A helical minibinder against a DUF4878 domain-containing protein

A phenylalanine flanked by two glycines was the landmark of this site, on a DUF4878 domain-containing protein from Bacteroidota. The starting binder had 65 residues in three helices. All structures were computed, and every verdict on binding was a prediction drawn from a modelled interface rather than a measurement.

Target sequence: MNKLKHLLLVSLIIPFMMSCSSKRSPEATVEAFVEAVNSRNWDEAKALSSEESAATINILSGFGSEGDGEVISIDINEEATKITGDTAAVSGKDQNNMEMVYELIMEDGQWKVHVPMDKMFGGSMEK

Starting binder: SRERAKEALEELFRFFREYLERNGFSKEEKRYEARYFFRKLRMSFPPFAEAFEEEIEREFEDVLQ

Structure prediction before any mutation:
């Protein structure tokens, strides 16, 4: 009886420990996402982004099939990273030396780049 | 491929029309939003925008009706 309970506890702990070792920081997630987009690895780009971002990635992949978008980059300012609960903002300078902010949300225990289509339309936010 | 690019453009137009409807913009506000959005699209993807210039111009006219 007691040996069976100890075996169940050990088998339960091992999966949790392995799961914890797979987490990556918001900054590392943004770097991986940028690399995936530049490599046209759209499956990886979707895996690194939130579920709501899938439509954005699909559209981006279609545009790239007809011609090149620019090579993107970000020189991350780690001191500017903000984490508030299940959201994060990673800031840096983009390929044009302009300020850029990637927003992330936590999904299934992983930081995900959050670029839903609603965030792609922004003219009304400027006065 | 051109077919895949056109499908992506049509899906983008669907999202944009939903955005306009959801916000209840006036005709003048729609014109501003459409000018901003399509300028951004042309700046971000110049070869794509050139390849689909007629579709983009048609959508611009259609959203103002």
């Amino acid at each position: 009886m007691n040996k069976l309970k100890h075996l169940l506890l050990v088998s339960l702990i091992i999966p949790f420990m392995m799961s914890c070792s797979s987490k990556r920081s918001p900054e590392a997630t943004v770097e991986a996402f940028v690399e995936a987009v530049n490599s046209r690895n759209w499956d990886e780009a979707k895996a690194l982004s939130s579920e709501e971002s899938a439509a954005t990635i699909n559209i981006l992949s279609g545009f790239g099939s007809e011609g090149d978008g620019e090579v993107i980059s970000i020189d991350i300012n780690e001191e500017a990273t903000k984490i508030t609960g299940d959201t994060a903002a990673v800031s840096g300078k983009d390929q044009n030396n302009m300020e850029m902010v990637y927003e992330l949300i936590m999904e299934d225990g992983q930081w995900k780049v959050h670029v839903p289509m609603d965030k792609m339309f922004g003219g009304s936010m400027e006065k | 491929s051109r077919e895949r690019a056109k499908e992506a453009l049509e899906e983008l137009f669907r999202f944009f029309r939903e955005y306009l409807e959801r916000n209840g913009f006036s005709k003048e506000e729609k014109r501003y939003e459409a000018r901003y959005f399509f300028r951004k699209l042309r700046m971000s993807f110049p070869p794509f925008a050139e390849a689909f210039e007629e579709e983009i111009e048609r959508e611009f006219e259609d959203v103002l009706q």

That landmark, target Phe63, was surrounded by binder Ala8, Leu12, Leu41, Phe45 and Phe48. A second target phenylalanine, Phe121, lay in a loop and met binder Leu12, Phe15, Phe16, Tyr19 and Phe37. Each design was made from, and compared with, the best so far, called the template. Below, residues numbered 55 or higher are the target's, and the others are the binder's.

1. The first design was p.Glu11His + p.Leu12Phe + p.Phe15Ala, all in helix 1. Each old residue touched target Ile59; Leu12 also reached Phe63 and Phe121, and Phe15 reached Ala55, Met117 and Phe121. The modelled interface deteriorated sharply, and the binder could not be placed reliably. Enlarging one hydrophobic side chain while truncating its neighbour probably spoiled the fit.

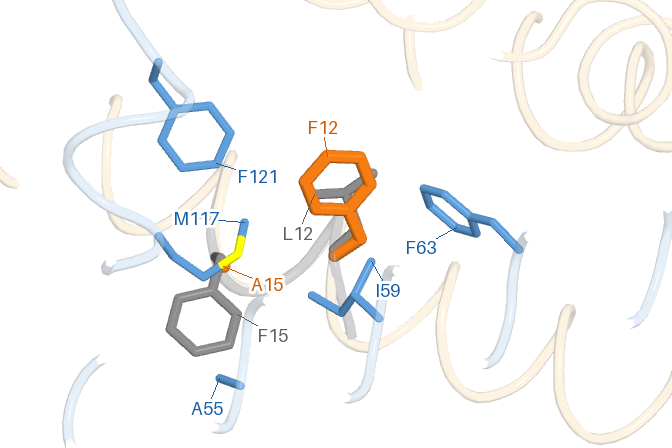
Changes p.Leu12Phe + p.Phe15Ala, laid onto the template's pose near target Ile59, Phe63 and Phe121, with old side chains gray, new ones orange and target residues blue. Only one of the repeated predictions is pictured each time, with dashes for its possible hydrogen bonds; the text goes by what most predictions agree on, which may be fewer bonds.

2. In helix 2, p.Glu33Arg + p.Tyr36Phe replaced a glutamate that grazed target Gly123 and a tyrosine resting on Gly122 and Gly123. The modelled interaction got stronger, and this became the template. Arg33 only brushed Phe121 and Gly122, Phe36 made no lasting contact, and Phe45 picked up Gly64. These contacts did not readily explain the gain.

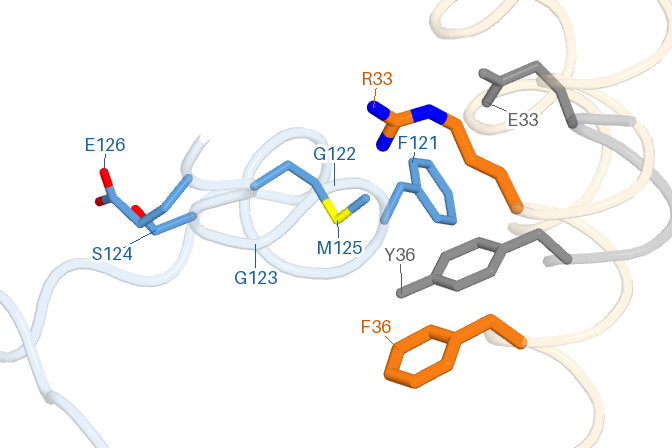
Changes p.Glu33Arg + p.Tyr36Phe beside the target loop from Phe121 to Glu126.

3. Of the residues replaced in p.Ser26Asp + p.Phe48Met + p.Glu50Arg, only Phe48, in helix 3, engaged the target, at Phe63 and Glu66. The set was predicted to be tolerated, without displacing the template. Met48 kept the Phe63 contact, suggesting that a flexible hydrophobic chain could stand in for the ring.

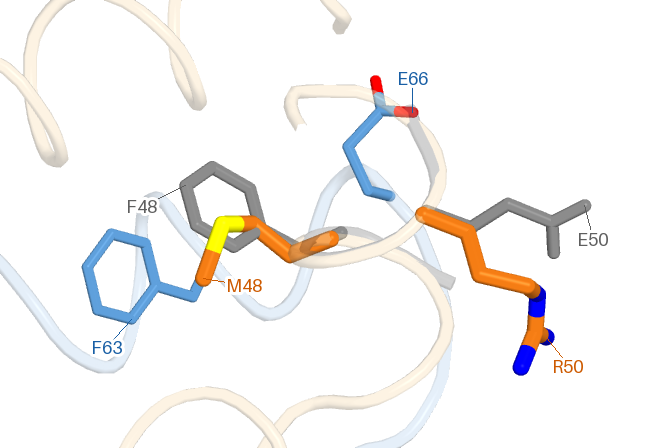
Changes p.Phe48Met + p.Glu50Arg, with target Phe63 and Glu66.

4. Next came p.Ser1Leu + p.Arg2Lys + p.Tyr19Gln. Ser1 hydrogen-bonded to target Ser65, Arg2 skimmed Glu66, and Tyr19 in helix 1 leaned on Asp118 and Phe121. A large predicted loss followed, with no dependable pose. Removing the ring beside Phe121 was a plausible cause, as was disturbing the N-terminal hydrogen bonding.

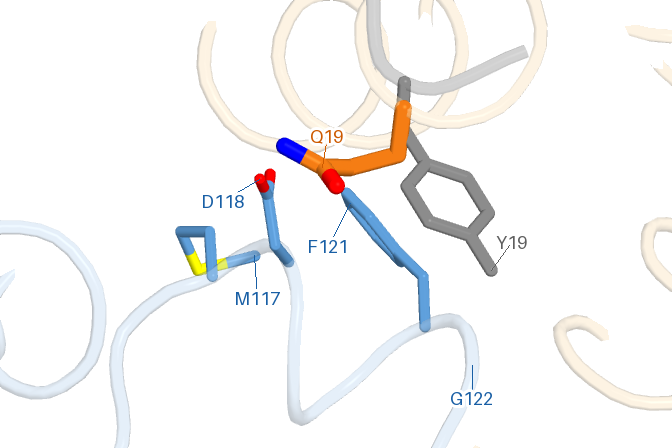
Change p.Tyr19Gln, laid onto the template's pose near target Asp118 and Phe121.

5. With p.Phe15Lys + p.Met43Asn + p.Ser44Tyr, Phe15 was again replaced, along with two helix 2 residues: Met43 grazed target Glu70 and Asn96, and Ser44 bonded to Glu70 backbone to backbone. The design was predicted to bind far more weakly, and its placement was uncertain. A charge among Ala55, Ile59, Met117 and Phe121 would likely be costly, though Tyr44 may also have interfered.

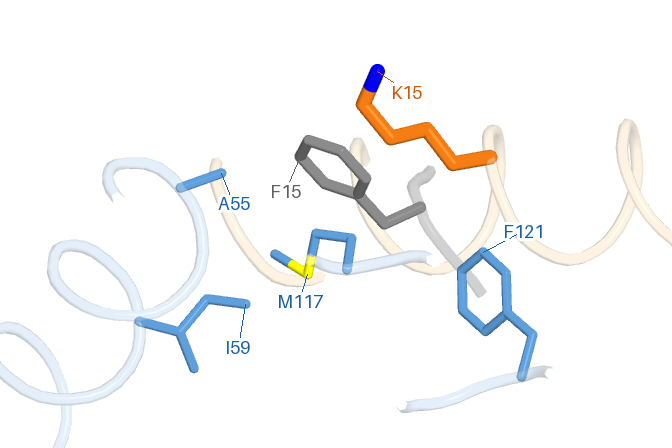
Change p.Phe15Lys, with target Ala55, Ile59, Met117 and Phe121.

6. The pair p.Glu11Lys + p.Phe48Tyr reversed a charge lying against target Ile59 and added a hydroxyl to the ring touching Phe63 and Glu66. It was predicted to be very damaging. Tyr48 hydrogen-bonded to Asp68 and the Phe63 backbone, but Lys11 hardly reached Ile59, Leu41 left Phe63, and Ser1 and Arg4 lost hydrogen bonds. The new bonds apparently did not repay the disturbance.

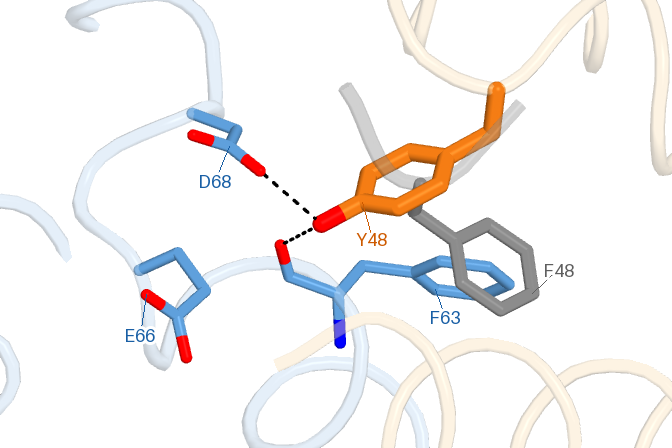
Change p.Phe48Tyr, with target Phe63, Glu66 and Asp68.

7. Early in helix 1, p.Arg4Ala + p.Ala5Gly + p.Ala8Ile altered three residues near target Gly62. Arg4 also hydrogen-bonded to Ser61, Ala5 skimmed Ser65 and Glu66, and Ala8 nestled against Ile59 and Phe63. The modelled interaction got much weaker, leaving no trustworthy pose. Glycine may have loosened the helix while isoleucine crowded a close approach.

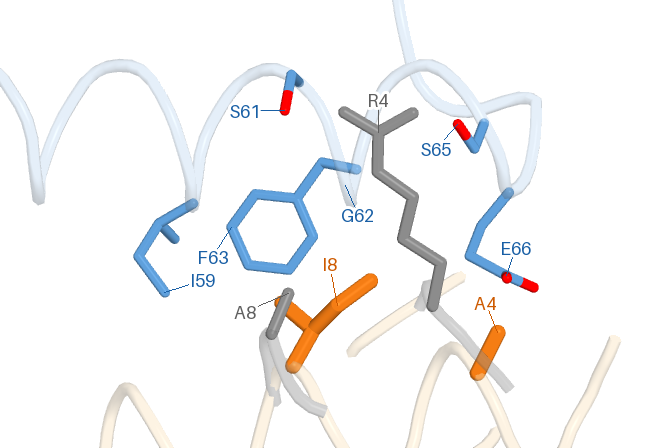
Changes p.Arg4Ala + p.Ala8Ile, with target Ile59, Ser61, Gly62 and Phe63.

8. In p.Ala8Ile + p.Phe37Ile, the same alanine was replaced together with a helix 2 ring that touched target Phe121. The modelled interface deteriorated. Both isoleucines kept their predecessors' partners, but the hydrogen bonds from Ser1 to Ser65 and from Arg4 to Ser61 disappeared. Extra bulk opposite Gly62 may have levered the start of helix 1 away.

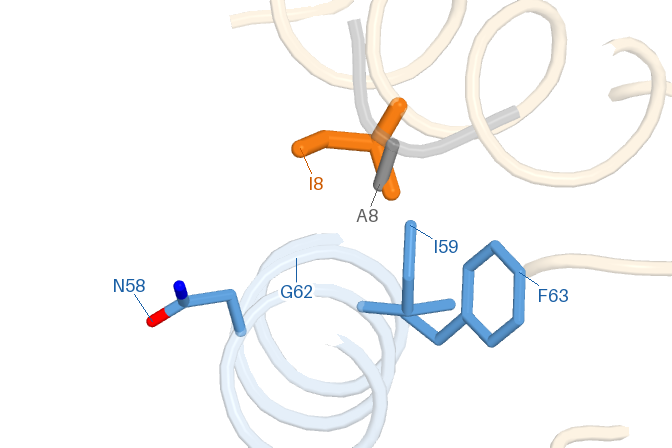
Change p.Ala8Ile, with target Ile59, Gly62 and Phe63.

9. The set p.Arg4Ala + p.Phe37Leu + p.Met43Lys revisited the arginine bonded to target Ser61, the ring on Phe121 and the methionine near Glu70. Predicted to be advantageous, it became the template. Lys43 formed a salt bridge with Glu70, Leu37 still touched Phe121, and Ala4 merely brushed Gly62 and Ser65. The charge pair was the likeliest contributor, although it was not tested alone, and the Ser61 bond appeared dispensable.

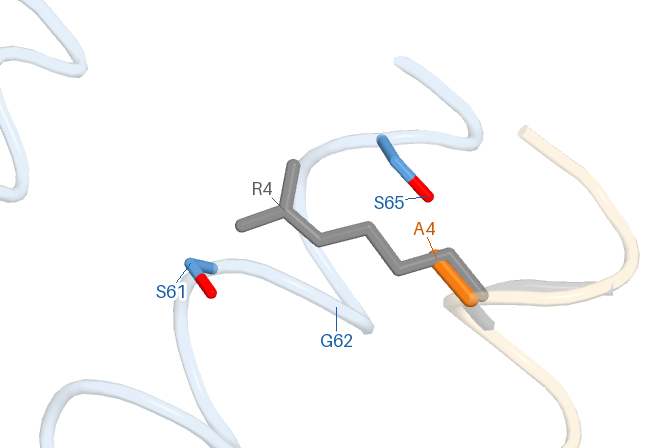
Change p.Arg4Ala, with target Ser61, Gly62 and Ser65.

10. Larger side chains came in with p.Ala8Met + p.Glu11Tyr + p.Ser44His, where Ala8 and Glu11 had shared target Ile59 and Ser44 had bonded to the Glu70 backbone. The predicted loss was severe, and no convincing complex emerged. Every enlargement of Ala8 had now accompanied a loss, consistent with a tight space, though always alongside other changes.

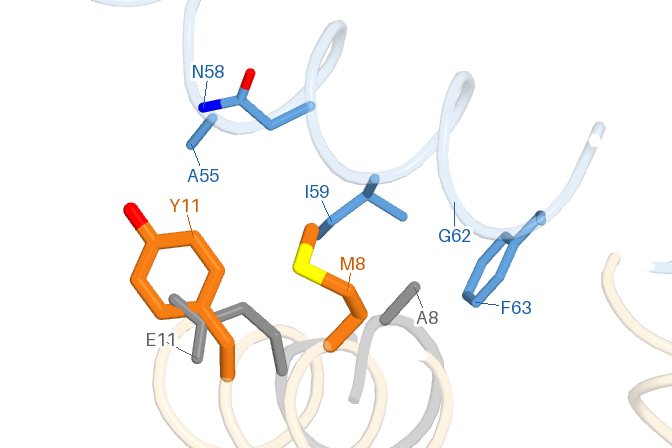
Changes p.Ala8Met + p.Glu11Tyr, with target Ile59, Gly62 and Phe63.

11. In p.Lys27Arg + p.Arg33Gln + p.Phe48Met, Lys27 had no regular partner, Arg33 skimmed target Phe121 to Gly123, and Phe48 touched Phe63 and Glu66. The design was predicted to bind more tightly and was carried forward. Gln33 hydrogen-bonded to the backbone of Gly122 and Gly123, and Met48 kept both partners. Binder Glu29 gained Met125, Tyr32 gained Gly123 and Leu9 gained Phe63. Glycines offer only backbone to bond with, so an amide plausibly suited this loop, but the credit could not be divided.

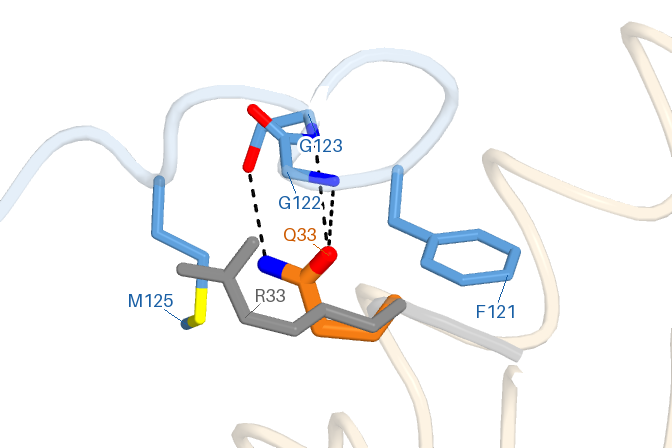
Change p.Arg33Gln, with target Phe121, Gly122, Gly123 and Met125.

12. The changes p.Glu10Asp + p.Phe15Tyr + p.Phe38Arg involved two residues without persistent target contacts, and the ring touching Ala55, Ile59, Met117 and Phe121. The modelled interface was essentially unchanged, so the template stayed. Tyr15 kept all those partners except Ile59. Unlike alanine or lysine, it preserved the aromatic surface, which probably mattered most.

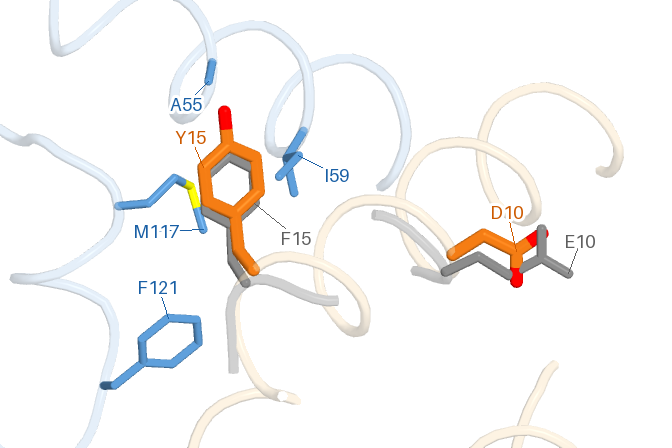
Changes p.Glu10Asp + p.Phe15Tyr, with target Ala55, Ile59, Met117 and Phe121.

13. Then p.Ser26Asp + p.Gln33His replaced a loop serine that did not engage the target and the glutamine bonded to Gly122 and Gly123. Neither gain nor loss was predicted. His33 bonded to the Phe121 backbone and touched Met125, while binder Lys40 lost its hydrogen bond to the Met120 backbone. One way of holding the loop seemed to substitute for another.

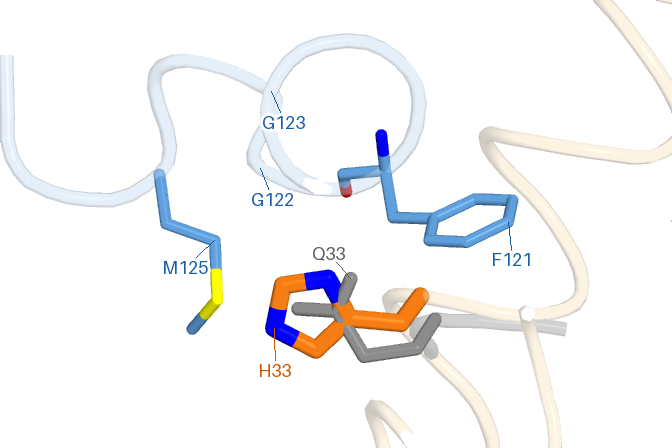
Change p.Gln33His, with target Phe121, Gly122, Gly123 and Met125.

14. The combination p.Phe15Tyr + p.Gln33His + p.Arg35Glu altered the ring between target Ile59 and Phe121, the loop-binding glutamine and an arginine with no lasting partner. Predicted binding held level. Tyr15 again let go of Ile59, and His33 bonded to the Phe121 backbone. Glu35 stayed out of the interface, presumably why the charge reversal passed unnoticed.

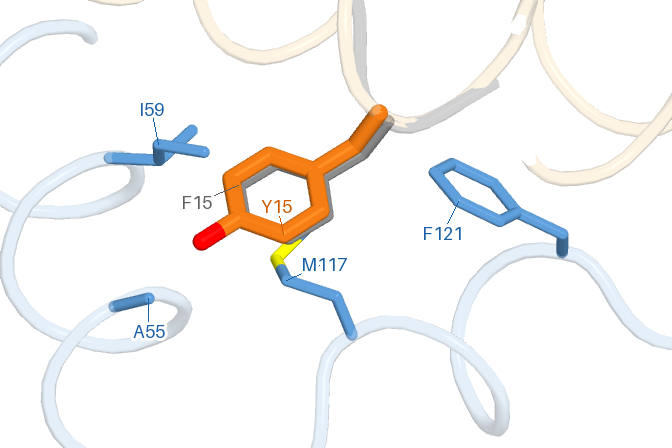
Change p.Phe15Tyr, with target Ala55, Ile59, Met117 and Phe121.

15. In p.Tyr19Phe + p.Gln33His, both old residues had hydrogen-bonded to the target's Gly122 backbone, and Tyr19 also lay against Phe121. The pair was predicted to be tolerated. Phe19 kept only Phe121, His33 bonded to that residue's backbone, and Tyr32 and Phe36 left Gly123. The ring at position 19 thus seemed more important than its hydroxyl.

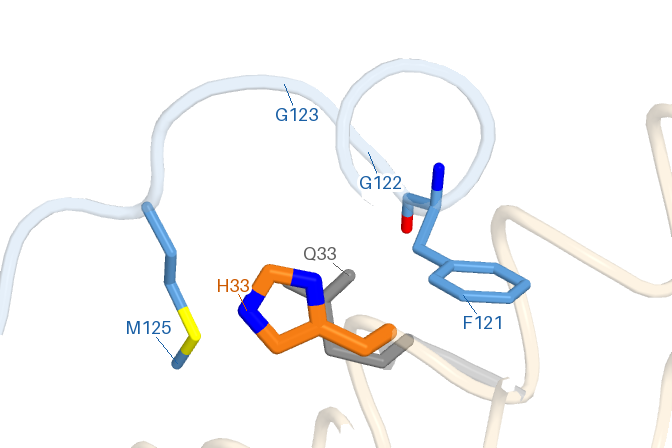
Change p.Gln33His, shown against target Phe121 to Gly123 and Met125.

16. Before p.Leu9Tyr + p.Phe36Tyr + p.Lys40Gln, Leu9 touched target Phe63, Phe36 touched Gly123, and Lys40 bonded to the Met120 backbone. The modelled interface deteriorated markedly. Both tyrosines kept those contacts, but Gln40 disengaged and Lys43 lost its salt bridge with Glu70. The Met120 bond had vanished harmlessly in the His33 designs, so the broken bridge or crowding by Tyr9 seemed likelier causes.

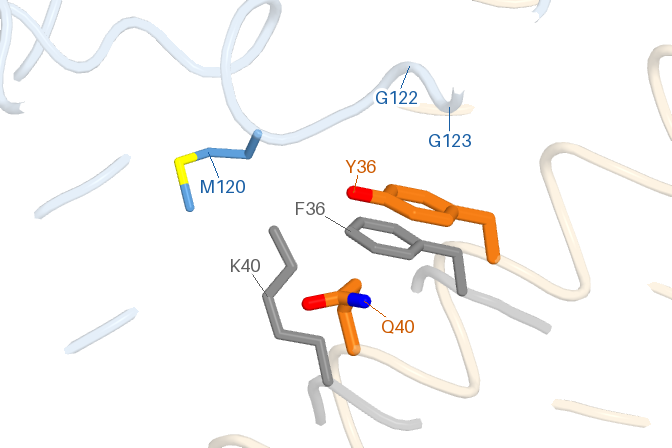
Changes p.Phe36Tyr + p.Lys40Gln, with target Met120, Gly122 and Gly123.

17. Two glutamines entered with p.Glu29Gln + p.Met48Gln, replacing residues that rested on target Met125 and on Phe63 and Glu66, respectively. The design was predicted to bind much more weakly. Gln29 lost Met125; Gln48 still touched Phe63 and bonded to its backbone, while helix 1 shed contacts with Ile59, Ser65 and Glu66. As with Tyr48, a polar group here may have shifted the binder unfavourably.

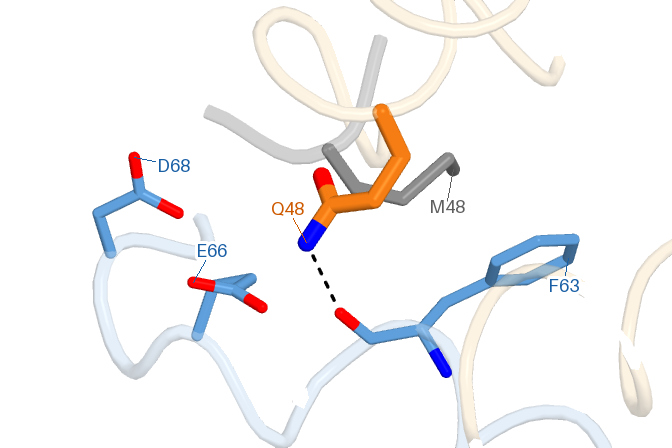
Change p.Met48Gln, with target Phe63, Glu66 and Asp68.

18. The pair p.Leu12Asn + p.Lys40Ala removed the leucine spanning target Ile59, Phe63 and Phe121, and the lysine bonded to Met120. The result was a heavy predicted loss, with no credible placement. Burying a polar amide in the hydrophobic centre was the most natural explanation, although Ala40 may have contributed.

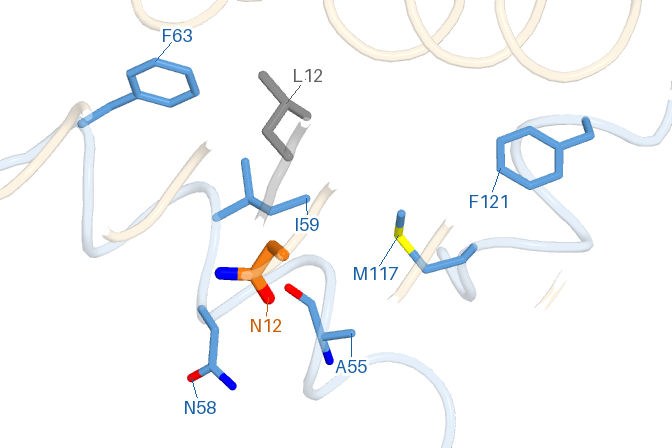
Change p.Leu12Asn, with target Ile59, Phe63 and Phe121.

19. In p.Phe15Tyr + p.Gln33His, the ring beside target Ile59 and Phe121 and the glutamine on the glycine loop were changed with Arg35 left intact. The modelled interaction was about as strong as the template's. Tyr15 retained Ala55, Met117 and Phe121, and His33 bonded to the Phe121 backbone. Glu29, Tyr32 and Lys40 lost loop contacts, which therefore appeared negotiable.

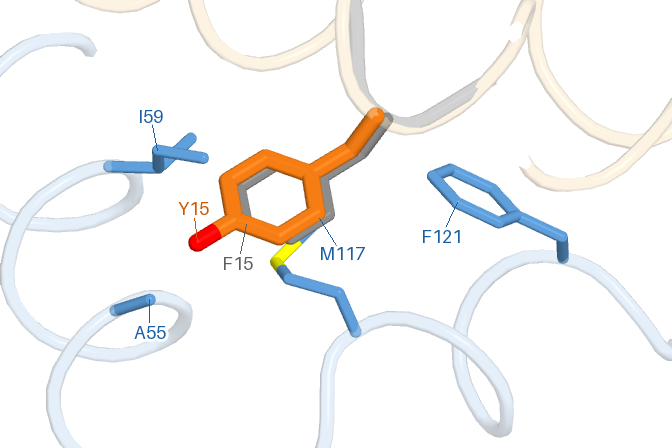
Change p.Phe15Tyr among target Ala55, Ile59, Met117 and Phe121.

Design 11 was the best overall, with a confidently modelled interface and far tighter predicted binding than the start. It carried p.Arg4Ala + p.Lys27Arg + p.Glu33Gln + p.Tyr36Phe + p.Phe37Leu + p.Met43Lys + p.Phe48Met.

Final binder: SREAAKEALEELFRFFREYLERNGFSREEKRYQARFLFRKLRKSFPPMAEAFEEEIEREFEDVLQ

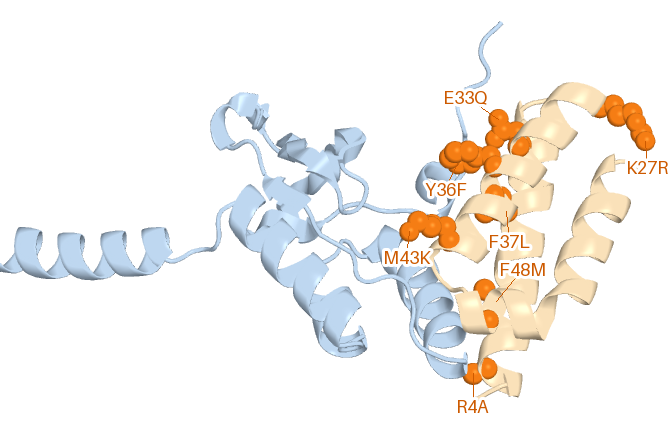
The final complex, with the target pale blue, the binder pale orange and side chains that differ from the start as orange spheres.

The predictions favoured a hydrophobic centre covering target Ile59, Phe63 and Phe121: a small alanine at binder position 8, leucine at 12, and phenylalanine or tyrosine at 15 and 19, supported by Leu9, Phe16, Leu37, Leu41, Phe45 and methionine or phenylalanine at 48. At the edges, they favoured glutamine or histidine at 33 to bond with the target's loop backbone, lysine at 43 facing Glu70, and retention of Ser1 and Ser44, which bonded to Ser65 and Glu70.

Since changes always came in groups, the warnings were inferences too. The predictions argued against bulk at 8 or 44, a larger or polar residue at 12, loss of the ring at 15 or 19, and polar groups at 48, even ones that made new hydrogen bonds. Replacing Glu11 or Lys40 also coincided with predicted losses every time.